# Designing a minibinder against a DinB-like protein

The target is a DinB-like domain-containing protein from an unclassified member of candidate division Zixibacteria. Its site is mostly helical, with an aromatic patch, a charged helix face and a neighbouring stretch of aliphatic side chains.

Target sequence: MDKREELIQKLRQVRSLLLSTTLGLKDKELTQELITDKWALKDILGHVASWEEEFISVIQKFLKEDTPCYGYLIKEENNWSEWNLTEWDRTKNLSFRQTEEQFLKVHEEFIGLIRDLKEEDLELKKLGSWGSESTIEEIILSQIDHEIEHCRQIVEWRQKKNP

Starting binder, 65 residues: MTSREKIVAMMSLDDDPEEAKKLAAYLDETYDAQWEMVKEAVRELRAEANGLDEPPELDDDDFLL

The two are predicted to dock like this:
Amino acid sequence: MDKREELIQKLRQVRSLLLSTTLGLKDKELTQELITDKWALKDILGHVASWEEEFISVIQKFLKEDTPCYGYLIKEENNWSEWNLTEWDRTKNLSFRQTEEQFLKVHEEFIGLIRDLKEEDLELKKLGSWGSESTIEEIILSQIDHEIEHCRQIVEWRQKKNP
Amino acid sequence: MTSREKIVAMMSLDDDPEEAKKLAAYLDETYDAQWEMVKEAVRELRAEANGLDEPPELDDDDFLL
Repeated sequence: MDKREELIQKLRQVRSLLLSTTLGLKDKELTQELITDKWALKDILGHVASWEEEFISVIQKFLKEDTPCYGYLIKEENNWSEWNLTEWDRTKNLSFRQTEEQFLKVHEEFIGLIRDLKEEDLELKKLGSWGSESTIEEIILSQIDHEIEHCRQIVEWRQKKNP
Repeated sequence: MTSREKIVAMMSLDDDPEEAKKLAAYLDETYDAQWEMVKEAVRELRAEANGLDEPPELDDDDFLL
């Protein structure tokens, strides 16, 4: 199995796990009960979708631009929690269904992008919007890590509410 | 800190960057254990959702959507 297929399989695996963390929850549990600070489960899914959209944009810049350029939110002095909170503010009023639709759609777009890469593209190393260099492979692995961490976070929250 | 760990820290819901970095390093050190813990929890959630008394075994194909 080539490396692109391995990454795609991992992305599908972790997404299936993350979706399963929502099983059996009522709308109030999905949208109103806070897992941490201000983040309900719906907001976590929106947050995952927002970062995956950013990764798509960054990878597309790696493929098209010798020296990718980004806005001020990606400066070395940026507070990454500020970007997370700005995205939260933009998406907070979506319903669970609307959030889930975007969440699923972006993931298929990400997988489609990876499927269309050349294998040598995975080693392309350029400046990301986070202010440091990464390879395309590292970006993809970061999405997988992101989703498994939020799976852990949701599972632990569920275990605390139903010991 | 690796590039991968830095990116994961930025995606943290914690407002404190130093706590987010600590979490990212911990998650990298415990990667396999996290996957196994999550898979086990999901086996239980799927069994409950399907009305089963015992969680079915998962394989690679069971994670595909």

All structures and outcomes here are computed predictions of binding, not measurements. Each design modifies the reference, the best binder so far, which is initially the starting sequence. Residues belong to the binder unless identified as the target's.

## 1. What do M10G and W35L do?

Result: The predicted effect is negative. In helix 1, Met10 lies against target Trp51, Trp80 and Trp130, whereas glycine keeps only a backbone hydrogen bond to target Asn84. In helix 3, Trp35 spans target Lys10, Gln13, Val14, Leu17 and Ile148, a surface leucine merely grazes. Either loss of hydrophobic cover could be responsible.

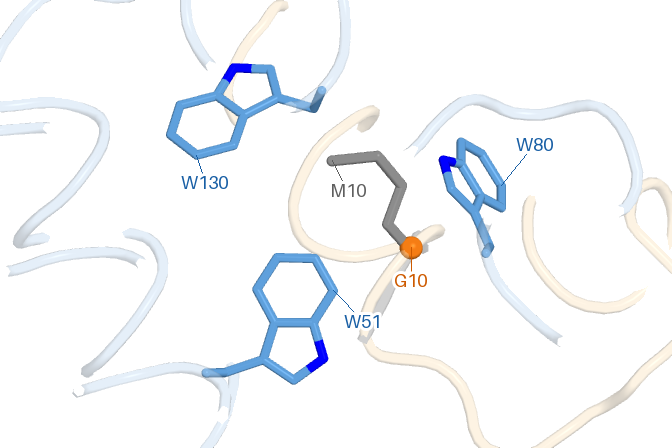
M10G beside target Trp51, Trp80 and Trp130, with the old side chain gray, the new residue orange and the target's residues blue. Only one of the repeated predictions is pictured each time, with dashes for its possible hydrogen bonds; the description keeps to bonds found in a majority of the models.

## 2. How do S12V and L45A fare?

Result: The pair is predicted to be very harmful. In the reference, the backbone of loop residue Ser12 hydrogen-bonds to target Asn84, and Leu45 in helix 3 rests on target Arg158. The variant cannot be placed reliably. Branched valine may strain the loop, or alanine may be too short to replace leucine.

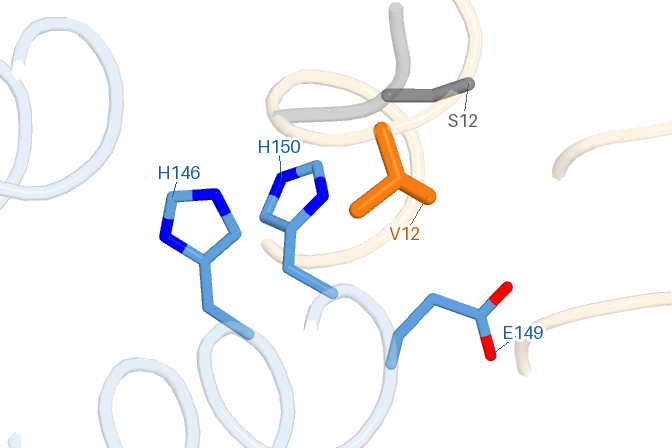
S12V near target His146, Glu149 and His150.

## 3. What happens with V38Q and K39M?

Result: The predicted effect is strongly negative. In helix 3, Val38 nestles among target Leu17, Ile148, Cys151 and Arg152, and Lys39 also meets that leucine. No convincing binding arrangement emerges afterwards. A longer, polar glutamine plausibly fits this largely nonpolar space badly, though the methionine may contribute.

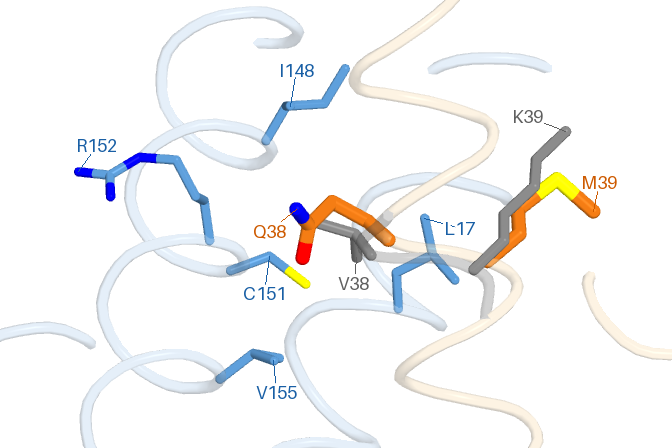
V38Q and K39M with target Leu17, Ile148, Cys151, Arg152 and Val155.

## 4. What comes of L13P and R46Y?

Result: This combination is predicted to be harmless but brings no gain, so the reference stays. In the loop, Pro13 keeps leucine's contacts with target Trp39 and His150 but loses target Thr36, Ile44 and His47. In helix 3, Tyr46 trades arginine's hydrogen bonds to target Ser16 and Ser20 for packing against target Leu23. New contacts elsewhere, including a hydrogen bond from Tyr31 to target Asp145, may compensate.

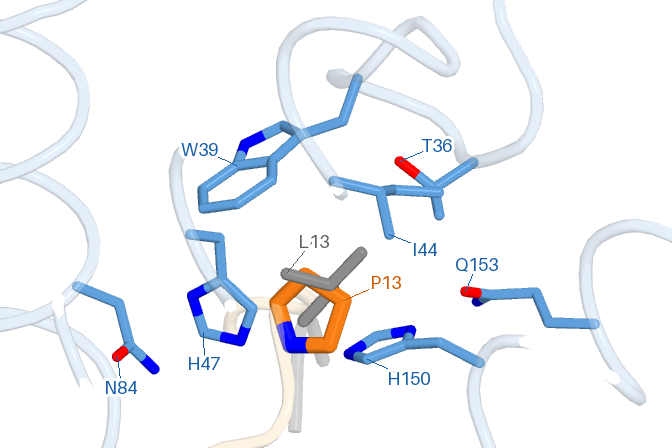
L13P among target Thr36, Trp39, Ile44, His47 and His150.

## 5. How do K6M and A9I fare?

Result: The predicted effect is positive, and this design becomes the reference. In helix 1, Lys6 and Ala9 hardly reach the target. Met6 now lies against target Phe55, Trp130 and Ser142, while Ile9 meets target Trp51 and Trp80 and makes a backbone hydrogen bond to target Asn84. Substantial nonpolar side chains probably suit these aromatic rings. The binder also shifts, with Met1 replacing Ser3 in hydrogen bonding to target Glu133 and Ser134.

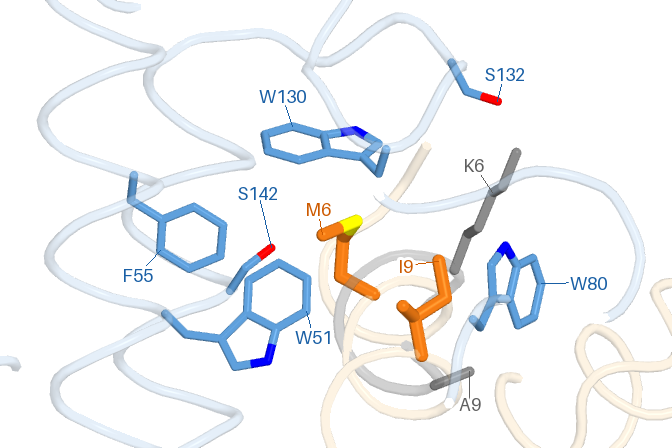
K6M and A9I with target Trp51, Phe55, Trp80 and Trp130.

## 6. What do Q34D and E40D do?

Result: Together they are predicted to be very harmful. In helix 3, Gln34 hydrogen-bonds to target Glu149 and leans on target Arg152, while Glu40 has no lasting target partner. The variant finds no dependable placement. Aspartate is a poor helix former, so adding two might unsettle the helix, but neither can be blamed individually.

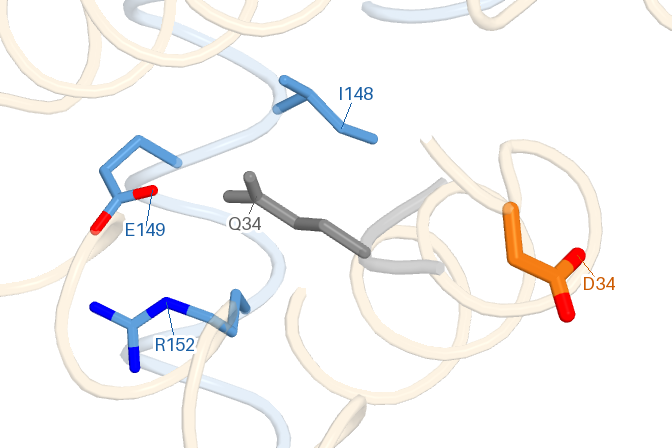
Q34D, overlaid on the reference pose, near target Ile148, Glu149 and Arg152.

## 7. What follows from K39D and L45S?

Result: The predicted effect is sharply negative. Lys39 and Leu45 in helix 3 lie against target Leu17 and Arg158, respectively. Their short, polar replacements offer less hydrocarbon for packing and favor helices less, which may explain why the modelled complex becomes uncertain.

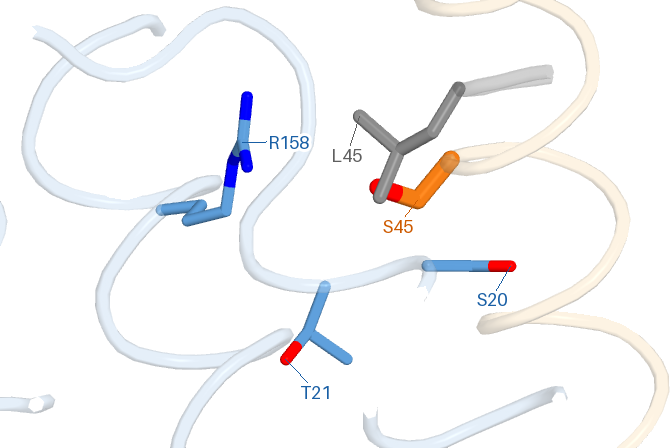
L45S beside target Ser20, Thr21 and Arg158.

## 8. What happens with V8I and L65A?

Result: These substitutions are predicted to be harmful. Position 8 in helix 1 has no persistent target contact with either side chain, and terminal position 65 only brushes target Arg12 in both designs. The binder shifts and Met1 loses its hold on the target strand from Ser132 to Ser134, but the local contacts do not explain why.

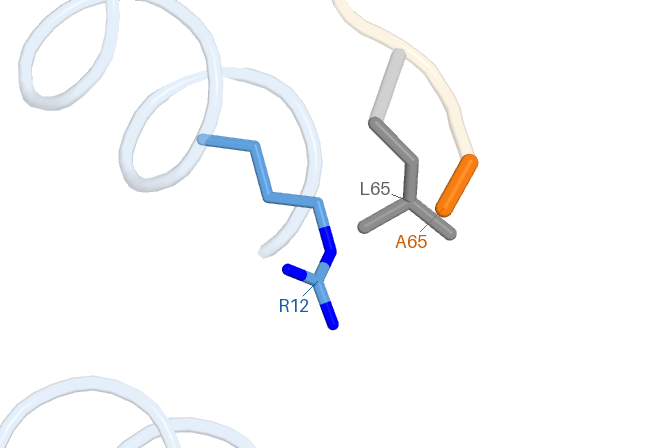
L65A near target Arg12, with the old binder overlaid on the new pose.

## 9. What comes of L27S and Q34D?

Result: The pair is predicted to be helpful and joins K6M and A9I in the reference. Loop residue Leu27 only skims target Glu149, and serine gives that up. In helix 3, Asp34 loses glutamine's hydrogen bond to target Glu149 but forms a salt bridge with target Arg152, which may outweigh repulsion from the glutamate. Leu13 also gains packing against target Trp39 and His47. Since Q34D fares badly in design 6, its value appears to depend on the accompanying substitution.

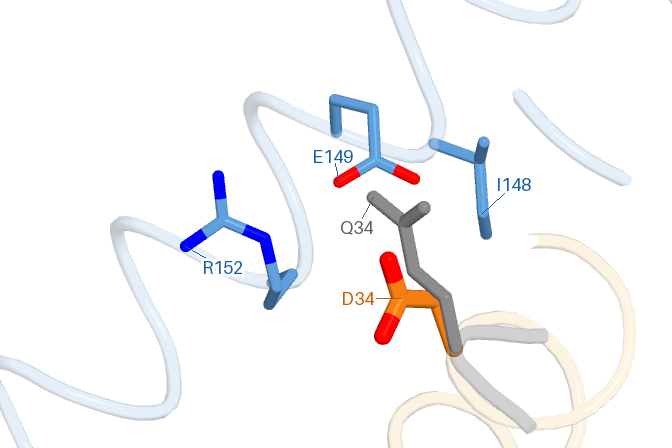
Q34D beside target Ile148, Glu149 and Arg152.

## 10. How do R4Y and L13A fare?

Result: Their predicted effect is negative. In helix 1, neutral tyrosine cannot preserve the salt bridge from Arg4 to target Asp145. In the loop, Ala13 touches target Trp39 and Asn84 but lacks leucine's reach to target His47 and His150. Both the charge pairing and the packing may matter.

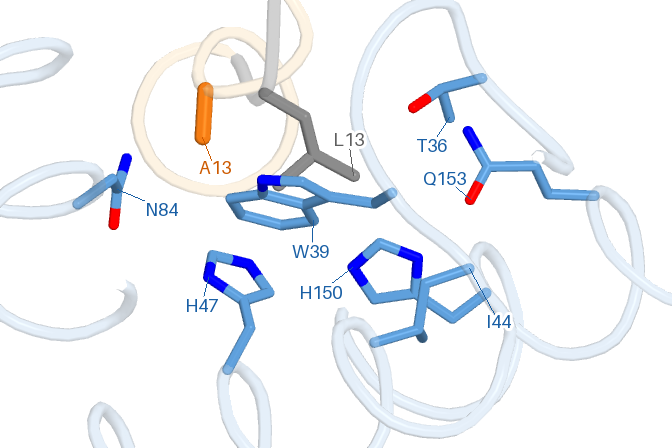
L13A among target Trp39, His47, Asn84 and His150.

## 11. What do L23K and E40D do?

Result: The change is predicted to be harmful. Binder Leu23 in helix 2 lightly touches target Glu149 and Arg152. Lysine puts a positive charge near that arginine, and Glu19 loses its salt bridge to it, suggesting repulsion. Position 40 stays off the interface, although aspartate could weaken helix 3.

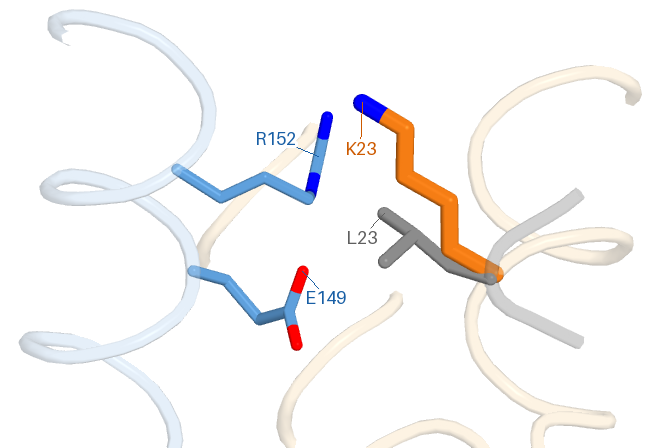
L23K near target Glu149 and Arg152.

## 12. What follows from S3G and Y31F?

Result: A strongly negative effect is predicted. Ser3 in helix 1 meets target Leu141 and Ser142, and Tyr31 in helix 3 lies over target Asp145 and Glu149. The binder moves, and neither replacement holds a stable contact. Glycine may loosen the helix, while phenylalanine lacks a hydroxyl that could suit this acidic surface.

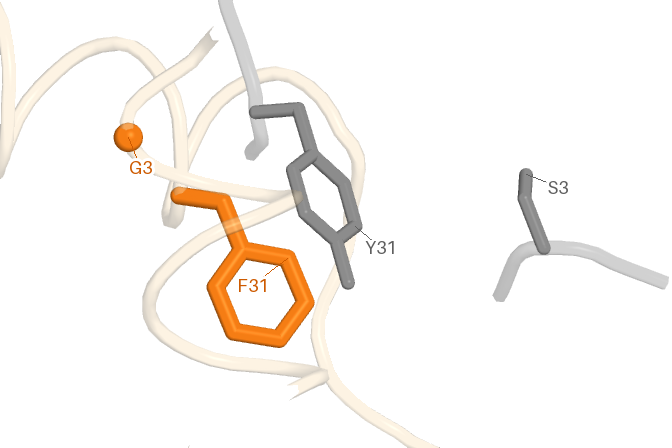
S3G and Y31F, with the old binder overlaid on the new pose and no target residue near enough to draw.

## 13. What happens with R4F and V42S?

Result: This pairing is predicted to be very harmful. Phe4 forfeits the helix 1 salt bridge to target Asp145, as tyrosine does. Val42 in helix 3 fits against target Leu17 and Ser20, whereas Ser42 only hydrogen-bonds to the latter. That bond apparently cannot offset the combined losses.

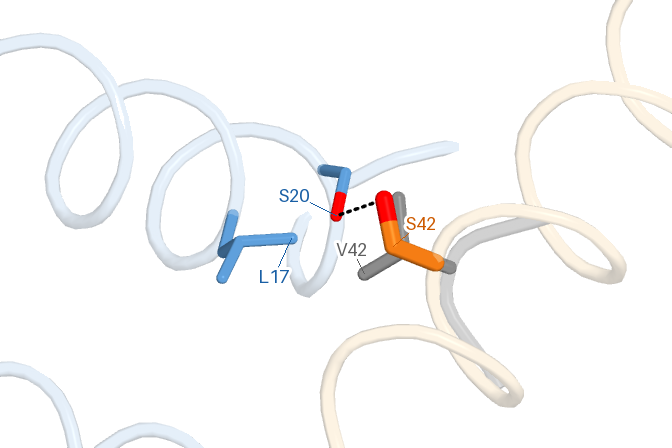
V42S beside target Leu17 and Ser20.

## 14. How do L23A and L45I fare?

Result: The predicted effect is negative. Ala23 in helix 2 drops the light contacts with target Glu149 and Arg152. Ile45 in helix 3 retains target Arg158 and adds target Leu23, so these positions offer no clear explanation. The cost may lie in the loop, where Leu13 loses target His47 and His150, and Asp14 loses its hydrogen bond to target Thr36.

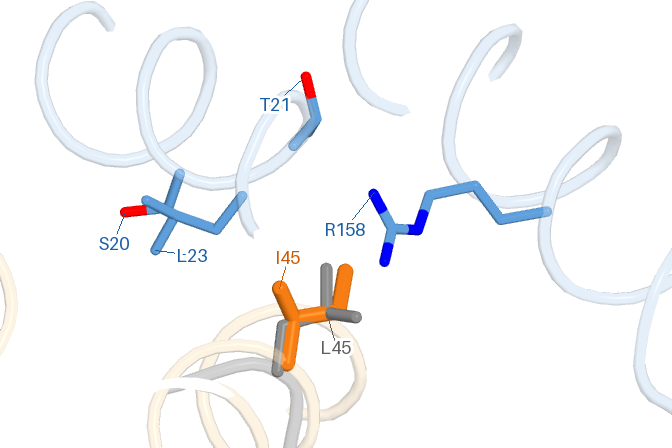
L45I with target Ser20, Thr21, Leu23 and Arg158.

## 15. What comes of Y26M and R46N?

Result: They are predicted to be highly harmful. Loop residue Tyr26 hydrogen-bonds to target Glu149 and Arg152, while methionine engages neither. Arg46 in helix 3 hydrogen-bonds to target Ser16 and Ser20, but the shorter asparagine only grazes target Ser20 and Leu23. The Arg4 salt bridge also disappears. Because design 4 tolerates losing Arg46, the loss of Tyr26 or the particular choice of asparagine may matter more.

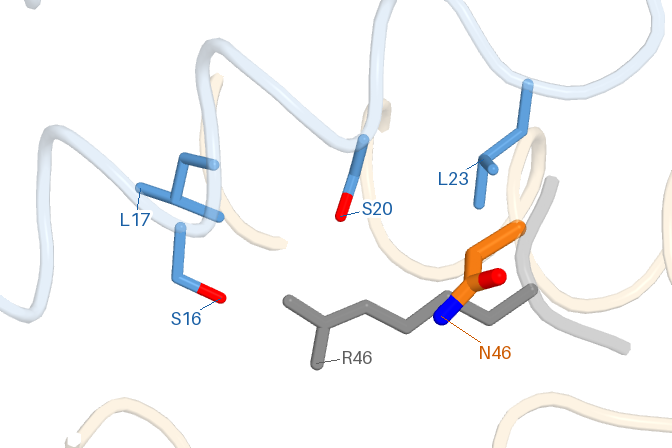
R46N near target Ser16, Leu17, Ser20 and Leu23.

## 16. What do K22L and L23I do?

Result: Here the predicted effect is strongly negative. In helix 2, Lys22 sits near the like charge of target Arg152, and binder Leu23 makes only glancing contacts. Removing that repulsion might seem useful, yet the variant has no trustworthy bound position. The contacts do not account for this.

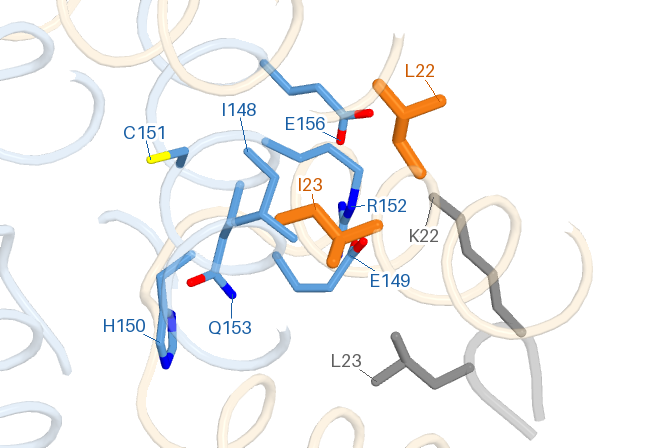
K22L and L23I, overlaid on the reference pose, near target Glu149, Arg152, Gln153 and Glu156.

## 17. What follows from L13Y and Y31Q?

Result: The substitutions are predicted to be harmful. In the loop, Tyr13 keeps packing against target Trp39 and His150 and adds target Thr36, Asn84 and Gln153, but loses target His47 and the backbone hydrogen bond to target Trp39. In helix 3, Gln31 exchanges ring packing over target Asp145 and Glu149 for a hydrogen bond to the aspartate. The new contacts seem to be worth less than the old fit.

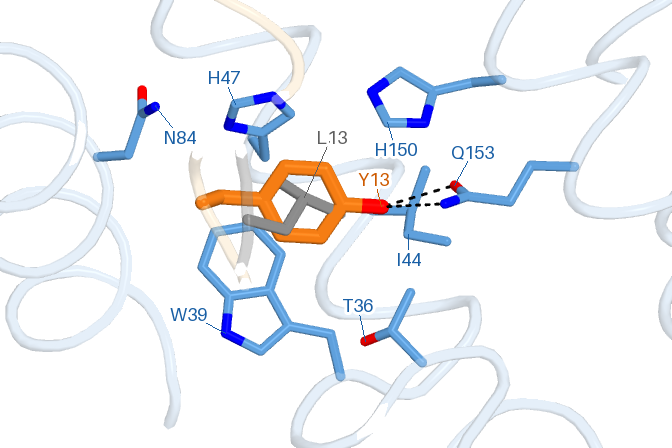
L13Y among target Thr36, Trp39, His47, Asn84, His150 and Gln153.

## 18. What happens with M11F and V38A?

Result: The predicted effect is large and negative. Met11 in helix 1 rests on target Glu149 and His150, and Val38 in helix 3 fills the space by target Leu17, Ile148 and Cys151. The binder shifts, leaving neither replacement steadily engaged. A rigid ring may not fit where flexible methionine does, and alanine may leave a gap.

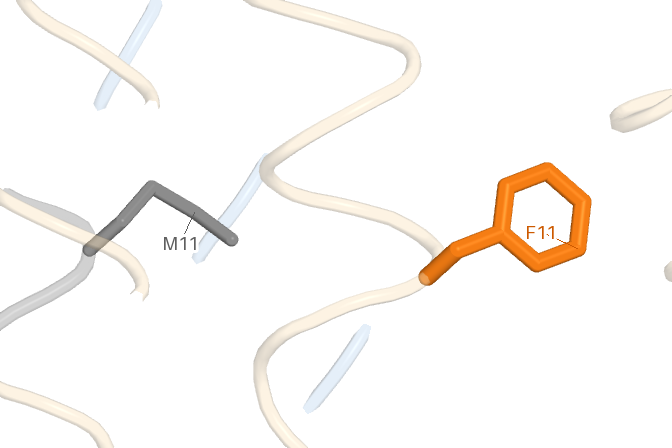
M11F, with the old binder overlaid on the new pose and no target residue within drawing distance.

## 19. How do A41G and L45Y fare?

Result: The two are predicted to be very harmful. In helix 3, Ala41 touches target Val155 and Leu45 meets target Arg158. The variant yields no reliable complex. Glycine may destabilize the helix, and tyrosine may be too bulky for its position.

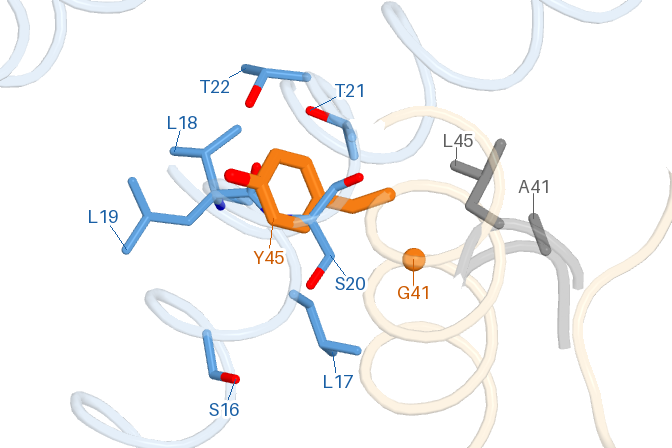
L45Y and A41G, overlaid on the reference pose, beside target Ser16 through Thr22.

## Which design is best overall?

Design 9, carrying K6M, A9I, L27S and Q34D, is predicted to bind far better than the start, with a confidently modelled interface.

Final sequence: MTSREMIVIMMSLDDDPEEAKKLAAYSDETYDADWEMVKEAVRELRAEANGLDEPPELDDDDFLL

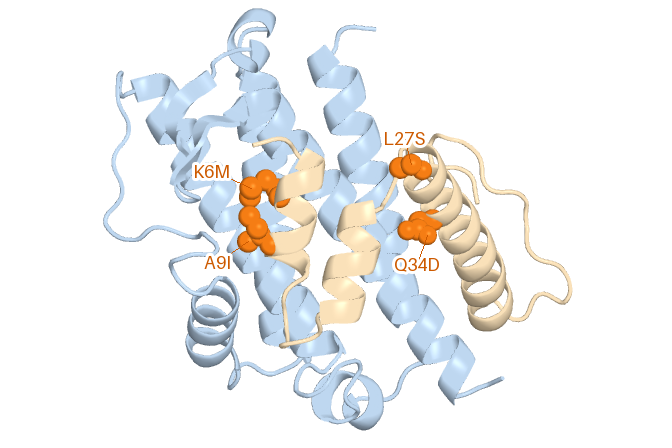
The final complex, with the target pale blue, the binder pale orange and the side chains changed from the start as orange spheres.

## What does this target want from a binder?

Because the substitutions come in pairs, preferences at single positions are inferences. In helix 1, the predictions favor hydrophobic Met6, Ile9 and Met10 against the patch formed by target Trp51, Phe55 and Trp130, with flexible Met11 alongside and positive Arg4 opposite target Asp145. In the following loop, Leu13 suits target Trp39, His47 and His150, although proline is tolerated in one pairing.

Around target Asp145, Glu149 and Arg152, the predictions favor Tyr26 and Tyr31, which combine rings with hydroxyls, and acidic partners for the arginine: Glu19, and Asp34 when accompanied by Ser27. Along helix 3 they favor nonpolar side chains of matched size, with broad Trp35 and compact Val38 and Val42 around target Leu17, small Ala41 at target Val155, and Leu45 at target Arg158.

The predictions disfavor designs that shrink these packing residues or make them polar, put glycine in the helices, replace Arg4 with an aromatic residue, or add positive charge beside target Arg152. Even lightly engaged positions deserve care, since every design replacing binder Leu23 or Glu40 is predicted to bind less well.